The target is the pre-16S rRNA-processing nuclease YqgF from Thermoplasmata.

Target sequence: MSGVKVIGIYTKDFSLYHDLMDAMKVKGLDFIVLSNPDRVPSKVGVVITSSLEKKIVSCKNVVSADNFRRVTDAVDKALQILRGKEHYMEIVIGIDPGEYPGVALLGDGKVVQTWCLSSVDETVGLVERLLRDYNAEVKVVRIGHGSRVYRDRIIKGLSSLKSFIEIVDETKTSPQTGFSREERNKKAAVKIGATPGRRFVGIGGGKKPTKGEIRDVQRKSRILSKGRITISEEVARKVLEGKISLKEAVEEK

Starting minibinder sequence: MEILETLTFEFRGKPLTVTAYKKDDELYAKVEYDGRDYFFSSDEVESDPFLAILANANYSLYALLD

Folding the sequences together gives this model.
């Protein structure tokens, strides 16, 4: 209760207001609509407004929604600011592929946020934004093995990113009662994100890992073991070839 | 009748005013736009009834005006 901050919304632009209201509802977020930009309640940790209105908002943290391609991106930035956590040792983005993909962001082993989306394009855009906006020493994308067509399309959309993608072998034993499809897909994404997977090699894969890729996996192993070990080049190559997971490589013994 | 909040906007170059108010223990919103008044109500089962009435008014009005 104490210390919990919320997003404030202030704008005289009714179209922006409408888009923000819709985005907050879709994301299931609490917020406050502000009538007076000069008097922002202390429980408001960030205000979303327009660039034209930014100057009149009396808040330390102001997000100008028109600086983003989508209003939902502005809301996500506001959430990042509210959480105050700008650096993680590890972030993991768990993806339950399918017609209605679930996505979960885990930071240092804890669930930060979950989503249920309606398309591959939305999923790729969200992952790109999360990888861009969150600072972490290790960033991993974990995708469930099922729903191959949707999975492969998501991976293709992410191919331009320098992300470490793992495929998770999952057992689909979701609860069938008491949960909506949205809730089930979000829960699946969390479980996928929490489950170590194997490196995705790709359709054009089979090329030998580069020196840079090997060094990067070795660096990740040192970070994930909290400095206890650095895996060998031979083991790093096996991780890059998808033969063992990075977590298994670090936990040997 | 108790006025809870008045919000002012601009929509399509014209002023738009939303007044949230309470009457007989129920929440309502009045929208004044382009010489017309629109009235909306909302359920009180939500955790923030004020936000609920604003959301209902927003979605309903936007559909009517678009």
């Amino acid at each position: 209760m104490s210390g919990v901050k919320v997003i404030g919304i202030y704008t005289k632009d009714f179209s922006l207001y409408h888009d923000l209201m819709d985005a907050m509802k879709v994301k299931g977020l609490d917020f406050i609509v502000l009538s007076n930009p000069d008097r922002v309640p202390s429980k408001v940790g960030v205000v979303i407004t327009s660039s034209l209105e930014k100057k009149i908002v009396s808040c330390k943290n102001v997000v100008s929604a028109d600086n983003f391609r989508r209003v939902t991106d502005a809301v996500d930035k506001a959430l990042q600011i509210l959480r105050g956590k700008e650096h993680y040792m590890e972030i993991v983005i768990g993806i339950d592929p399918g017609e209605y993909p679930g996505v979960a962001l885990l930071g240092d082993g804890k669930v930060v946020q979950t989503w249920c989306l309606s398309s591959v394009d939305e999923t790729v855009g969200l992952v790109e934004r999360l990888l861009r906006d969150y600072n972490a020493e290790v960033k991993v994308v974990r995708i469930g093995h099922g729903s191959r067509v949707y999975r492969d399309r998501i991976i293709k959309g992410l191919s331009s990113l320098k992300s470490f993608i793992e495929i998770v072998d999952e057992t689909k034993t979701s609860p069938q009662t008491g949960f909506s499809r949205e809730e089930r897909n979000k829960k699946a994404a969390v479980k996928i994100g929490a489950t170590p997977g194997r490196r995705f090699v790709g359709i054009g894969g089979g090329k030998k890992p580069t020196k840079g890729e090997i060094r990067d996996v070795q660096r990740k192993s040192r970070i994930l073991s909290k400095g206890r070990i650095t895996i060998s080049e031979e083991v790093a190559r096996k991780v890059l070839e998808g033969k063992i997971s990075l977590k298994e490589a670090v936990e040997e013994k | 009748m108790e006025i809870l909040e008045t919000l002012t906007f601009e929509f399509r170059g014209k002023p738009l005013t939303v007044t949230a108010y309470k009457k007989d223990d129920e929440l309502y919103a009045k929208v004044e736009y382009d010489g017309r008044d629109y009235f909306f109500s909302s359920d009180e089962v939500e955790s923030d009834p004020f936000l609920a009435i604003l959301a209902n008014a927003n979605y309903s009005l936007y559909a009517l005006l678009d």

The structures and binding effects described here are all computed, and only experiments could confirm them.

Does a variant with E to Y at position 10 and Y to N at position 59 enhance predicted binding? The binder's E10, on the first strand, forms backbone hydrogen bonds with target K12 and F14. Its helix residue Y59 rests against target H18, D22 and K25 and hydrogen-bonds to D22.

Prediction: No, binding is about the same, and the starting design remains the current lead. Y10 keeps the backbone bonds and leans on target K12, while N59 only grazes K25. Either Y59 contributes little or the edits offset each other.

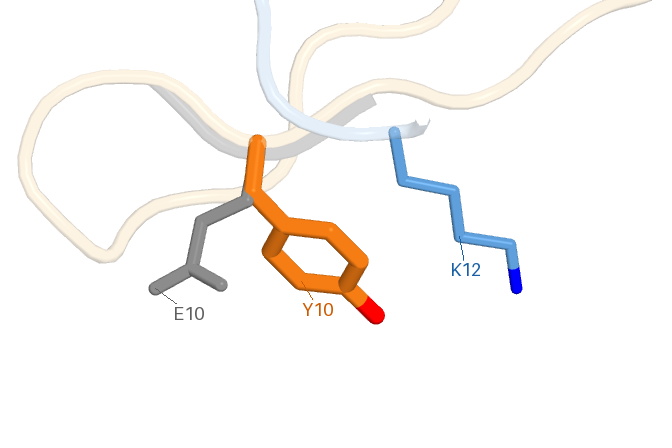
E to Y at position 10 beside target K12, with the old side chain gray, the new one orange and the target blue. Here and below, any dashes link polar atoms that lie close in one sampled model; the text counts only contacts that most of the models share.

Could N to V at position 58 and Y to S at position 59 give the binder a tighter modelled hold? In the binder's helix, N58 touches target Y17 and hydrogen-bonds to H18, while Y59 reaches H18, D22 and K25.

Prediction: Yes, a tighter hold, and this variant becomes the current lead. V58 nestles among target F14, Y17, H18 and M21, S59 just brushes H18, and binder L54 gains contact with Y17. This largely nonpolar patch may suit valine better than an amide, though neither edit is tested alone.

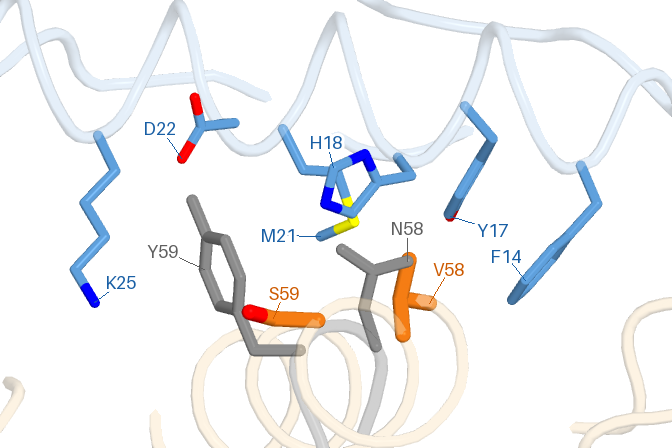
N to V at position 58 and Y to S at position 59, with target F14, Y17, H18, M21, D22 and K25.

Is it true that L to G at position 51 and Y to Q at position 62 would leave predicted binding unaffected? Both lie in the binder's helix, L51 against target F31 and V33, and Y62 against F14, S15 and H18.

Prediction: No, binding would drop sharply, and the edits are discarded. No reliable bound arrangement emerges. Nonpolar surface is removed at two separate contacts, and glycine may also weaken the helix.

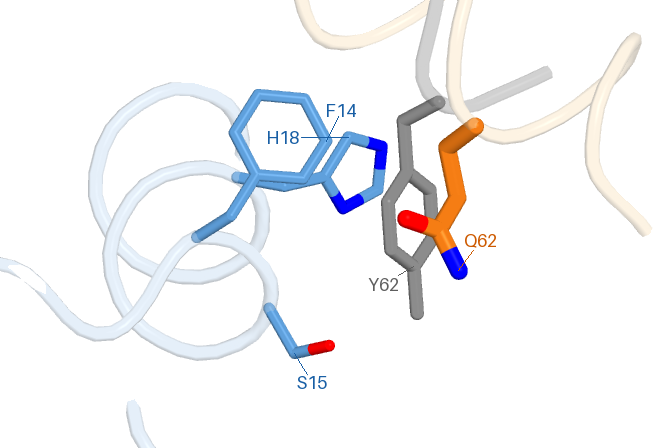
Y to Q at position 62, with target F14, S15 and H18.

Does L to S at position 51 enhance computed binding? The binder's L51 sits against target F31 and V33.

Prediction: No, it reduces binding, so L51 stays. Serine makes only glancing contact with target M21, F31 and V33. This single edit suggests that the hydrophobic patch needs a larger, nonpolar partner.

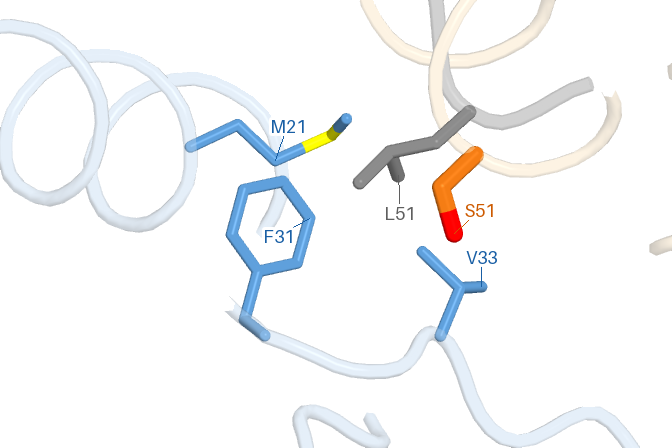
L to S at position 51, with target M21, F31 and V33.

Could E to R at position 10 and L to N at position 16 tighten the predicted hold? The binder's E10 pairs through its backbone with target K12 and F14, and its L16, on the second strand, touches F14.

Prediction: No, a far looser hold, and the current lead stands. The model cannot place this variant confidently. Since position 10 has already accepted tyrosine, a polar amide beside the target's F14 ring is the likelier problem, but the edits are not separated.

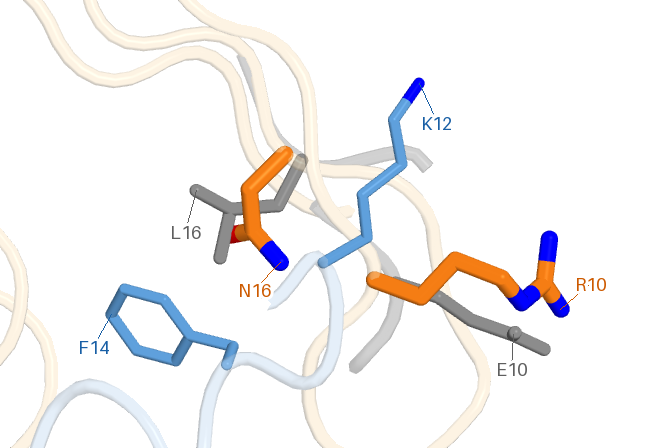
E to R at position 10 and L to N at position 16, overlaid on the current lead's pose, with target K12 and F14.

Is it true that E to P at position 5, F to S at position 50 and Y to L at position 62 would leave modelled binding unaffected? The binder's strand residue E5 hydrogen-bonds to target S35, its helix residue F50 grazes V33, and Y62 covers F14, S15 and H18.

Prediction: No, binding would fall steeply, and none of the edits is kept. The complex has no dependable pose. Proline could disrupt the strand, and losing two aromatic rings could harm the fold or the interface.

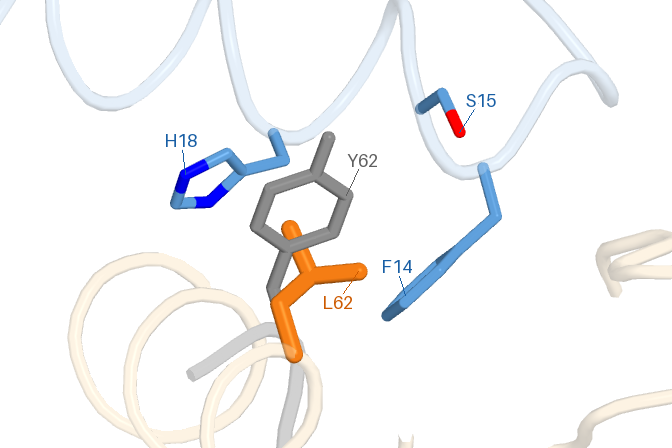
Y to L at position 62, with target F14, S15 and H18.

Does a variant with F to W at position 9 and F to M at position 50 enhance predicted binding? The binder's F9, on the first strand, lies against target K12, F14 and Y17, while F50 hardly reaches V33.

Prediction: No, it greatly reduces binding and is set aside. No convincing docked structure appears. Tryptophan may be too bulky for the space F9 fills, although the methionine could share the blame.

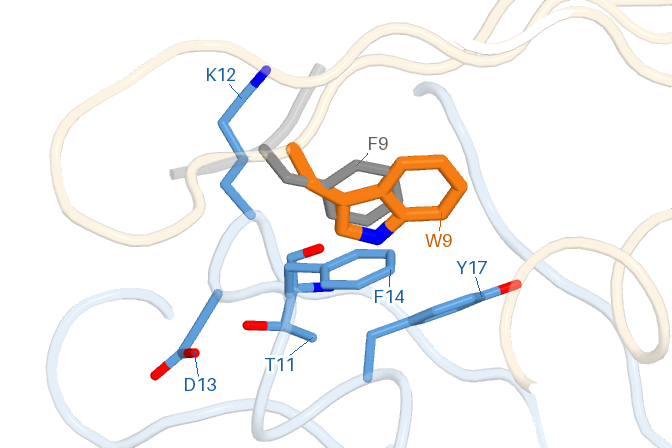
F to W at position 9, with target T11, K12, D13, F14 and Y17.

Could E to P at position 44 give a tighter computed hold? E44 lies in a binder loop and has no consistent contact with the target.

Prediction: Yes, a tighter hold, and P44 joins the current lead. The proline makes no lasting contact either, but binder F50 now settles against target V33. The effect seems indirect, perhaps from a stiffer loop positioning the helix.

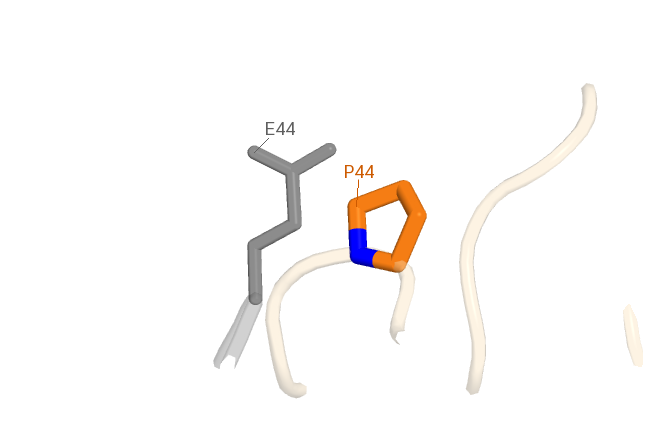
E to P at position 44, with the earlier binder overlaid on the variant's pose and no target residue near enough to draw.

Is it true that E to Q at position 5 and V to L at position 58 would leave predicted binding unaffected? The binder's E5 hydrogen-bonds to target S35, and V58 contacts F14, Y17, H18 and M21.

Prediction: No, binding would drop a long way, so the current lead is retained. Q5 merely skims target V33 and S35, and L58 keeps F14 and Y17 but loses H18 and M21. Leucine's longer shape may fit poorly here, though the lost hydrogen bond could also matter.

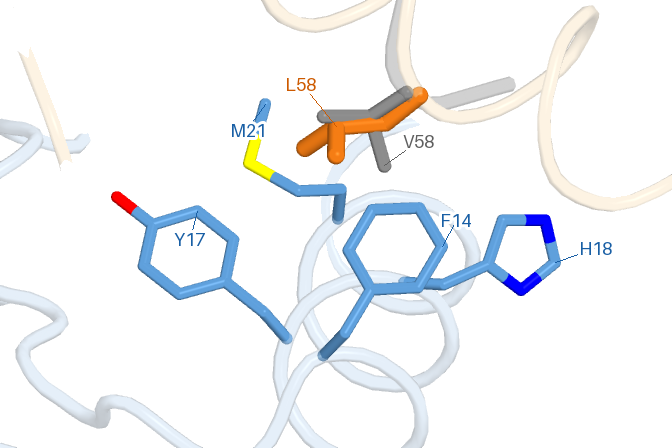
V to L at position 58, with target F14, Y17, H18 and M21.

Does F to V at position 50 enhance modelled binding? In the current lead, the binder's F50 rests on target V33.

Prediction: No, binding is essentially unaltered, and F50 stays. V50 has no steady contact with the target, and binder L54 loses target Y17 and V33. These particular contacts appear dispensable in this setting.

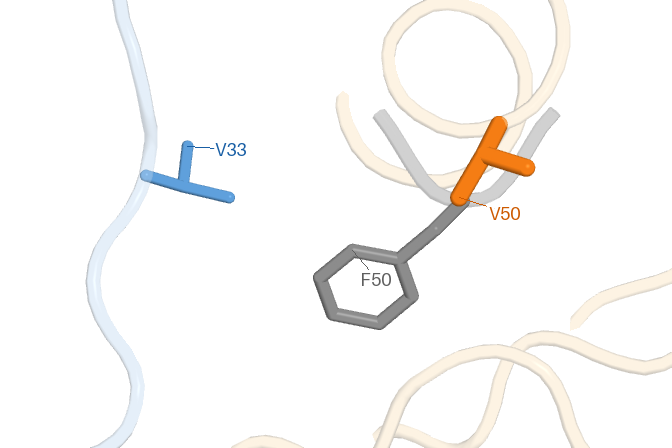
F to V at position 50, with target V33.

Could E to K at position 5 and L to F at position 61 tighten the expected hold? The binder's E5 hydrogen-bonds to target S35, and its helix residue L61 touches F14.

Prediction: No, the hold stays similar, and neither edit is adopted. K5 only brushes target S35, while F61 still meets F14. Binder L54 gains target M21 as F50 loses V33. The S35 hydrogen bond seems nonessential, and position 61 appears to accept another hydrophobic shape.

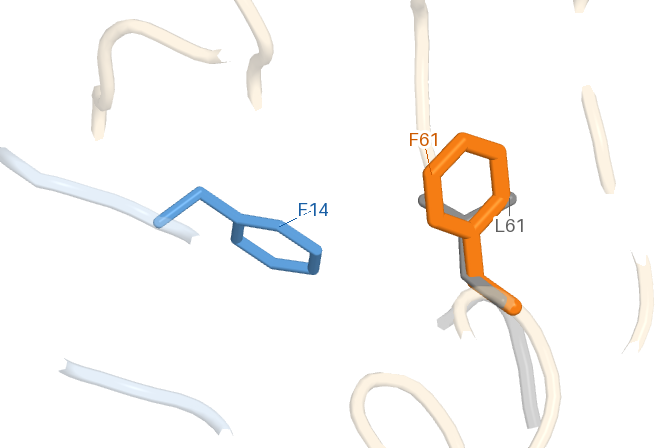
L to F at position 61, with target F14.

Is it true that A to Y at position 55 and L to I at position 61 would leave computed binding unaffected? In the binder's helix, A55 scarcely reaches target M21, and L61 lies against F14.

Prediction: No, binding would rise, and both edits enter the current lead. Y55 extends over target M21 and K25, and I61 keeps F14. Binder L7 gains target V33, while L54 loses Y17. The ring plausibly covers methionine and lysine carbons that alanine leaves exposed, but its share of the gain is unknown.

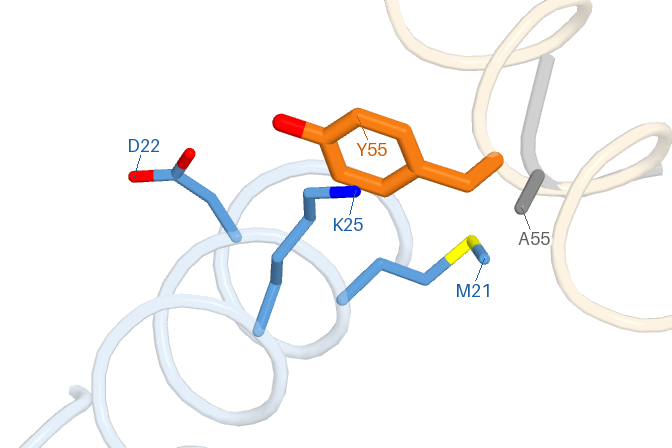
A to Y at position 55, with target M21, D22 and K25.

Does a variant with L to H at position 7 and F to E at position 50 enhance predicted binding? The binder's L7, on the first strand, touches target V33 and S35, and F50 also touches V33.

Prediction: No, it reduces binding severely and is dropped. The binder shifts, H7 keeps only target S35, and E50 makes no stable contact. Binder E5 loses its hydrogen bond to S35, and L54 leaves V33. Two polar replacements probably strip too much hydrophobic cover from that valine.

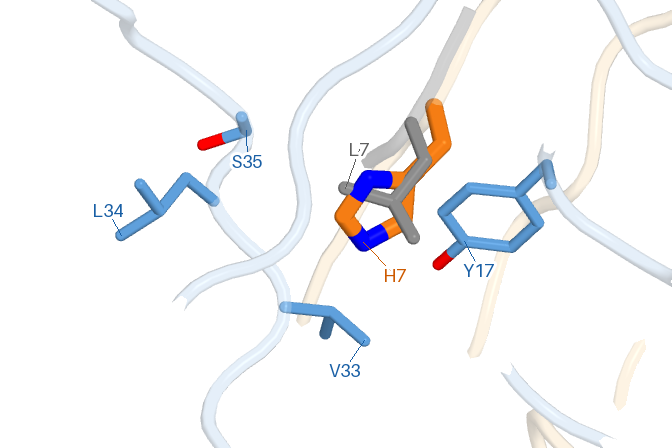
L to H at position 7, with target Y17, V33, L34 and S35.

Could E to N at position 5 and L to V at position 54 give a tighter modelled hold? The binder's E5 both rests on and hydrogen-bonds to target S35, and its helix residue L54 meets V33.

Prediction: No, a looser hold, so the current lead is unchanged. N5 keeps the hydrogen bond without the packing, and V54 touches target M21 instead of V33. Shortening both side chains may loosen this edge, but similar contact losses are tolerated in earlier variants, so the cause is unclear.

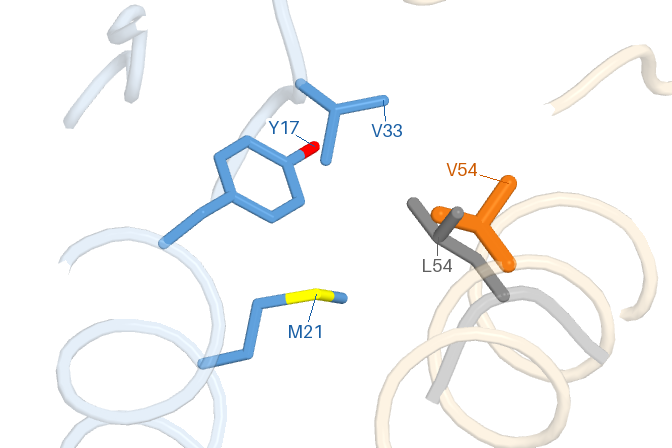
L to V at position 54, with target Y17, M21 and V33.

Is it true that T to M at position 6, L to G at position 16 and Y to R at position 62 would leave predicted binding unaffected? The binder's T6 grazes target S35, its L16 touches F14, and Y62 lies across F14, S15 and H18.

Prediction: No, binding would drop heavily, and the edits are not kept. The binder's placement becomes uncertain. Target F14 is deprived of two hydrophobic neighbors, a plausible cause, and glycine may also destabilize the second strand.

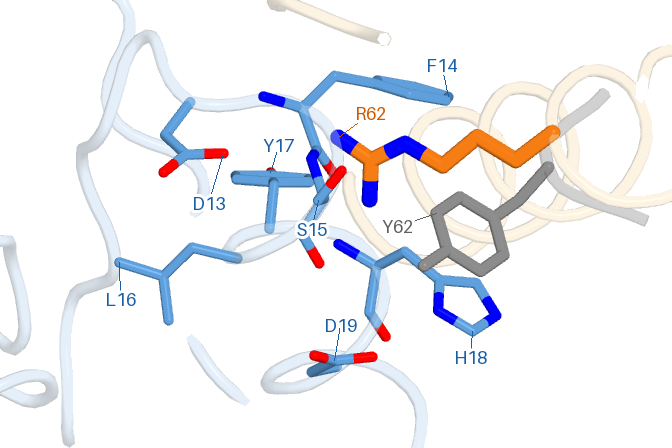
Y to R at position 62, overlaid on the current lead's pose, with target residues D13 through D19.

Does a variant with T to I at position 6, R to K at position 12 and D to N at position 66 enhance computed binding? The binder's strand residue T6 just brushes target S35, and its loop residues R12 and D66 make no regular contact.

Prediction: Yes, it enhances binding, and all three edits pass into the current lead. I6 still only skims target S35, and binder K12 and N66 form no steady contacts. The contacts do not explain this gain.

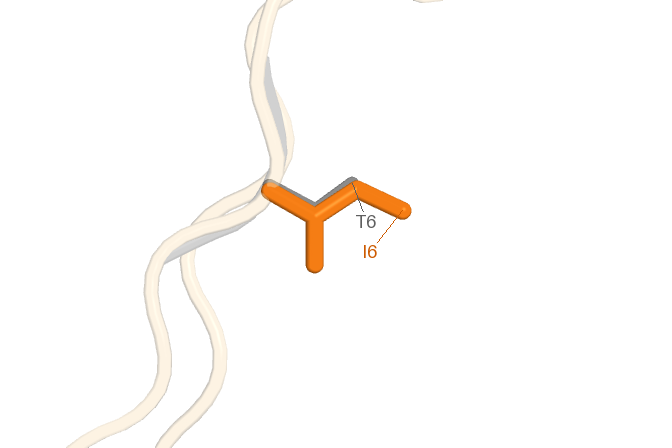
T to I at position 6, with no target residue near enough to draw.

Could F to Y at position 11 and V to Y at position 58 tighten the predicted hold? The binder's F11, on the first strand, touches target F14, and V58 sits among F14, Y17, H18 and M21.

Prediction: No, a much looser hold, and the variant is rejected. Both tyrosines keep those contacts, and Y58 adds hydrogen bonds to the backbone of target H18 and D22. However, binder F50 loses target V33, and binder L51 and D48 move away from target D30. The large ring at 58 may pry the helix away, though Y11 could contribute.

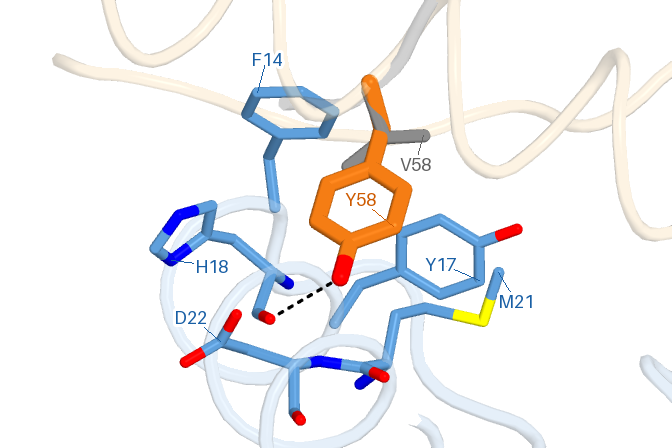
V to Y at position 58, with target F14, Y17, H18, M21 and D22.

Is it true that E to K at position 10, F to A at position 11 and Y to F at position 62 would leave modelled binding unaffected? The binder's E10 makes backbone bonds to target K12 and F14, F11 touches F14, and Y62 covers F14, S15 and H18.

Prediction: Yes, essentially unaffected, and the current lead stays. All these contacts persist. Backbone pairing can survive a charge reversal, alanine appears sufficient at 11, and the ring at 62 seems to matter more than its hydroxyl.

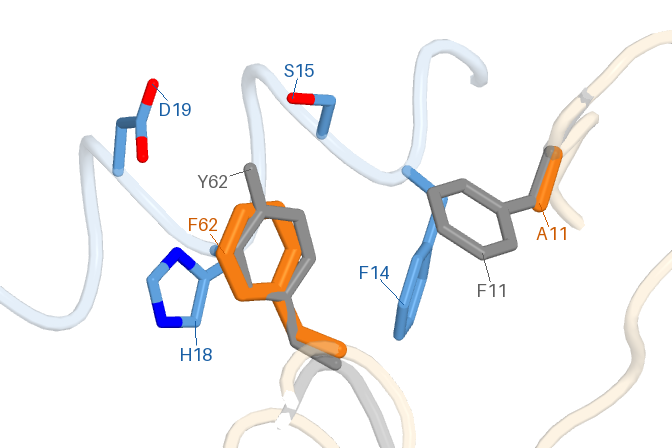
Y to F at position 62 and F to A at position 11, with target F14, S15, H18 and D19.

The best design overall carries I6, K12, P44, Y55, V58, S59, I61 and N66. It is predicted to bind far better than the starting design, with a confidently modelled interface.

Final sequence: MEILEILTFEFKGKPLTVTAYKKDDELYAKVEYDGRDYFFSSDPVESDPFLAILYNAVSSIYALLN

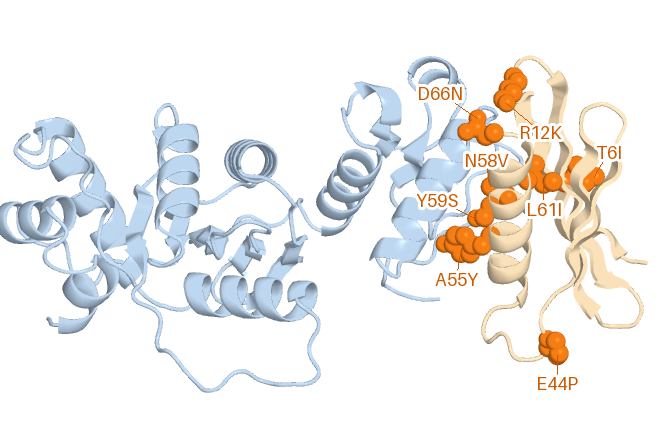
The whole final complex, with the target pale blue, the binder pale orange and side chains that differ from the start as orange spheres.

The predictions favor a mostly hydrophobic face, with the backbone of binder position 10 paired to target K12 and F14. Around target F14, Y17 and H18, they favor phenylalanine at binder position 9, leucine at 16, compact valine at 58, a hydrophobic residue at 61 and an aromatic ring at 62. Toward target M21, K25, F31 and V33, they favor leucines at binder positions 7, 51 and 54 and tyrosine at 55. Proline at 44 appears to help from outside the interface, while positions 10, 11 and 59 allow some variety.

The predictions disfavor small or polar replacements at 16 and 51, polar residues at 7 and 50 together, loss of the ring at 62, and extra bulk at 9 or 58, even when it brings new hydrogen bonds. Among these preferences, only those at 44 and 51 rest on single edits, and the others are inferred from edits made in combination.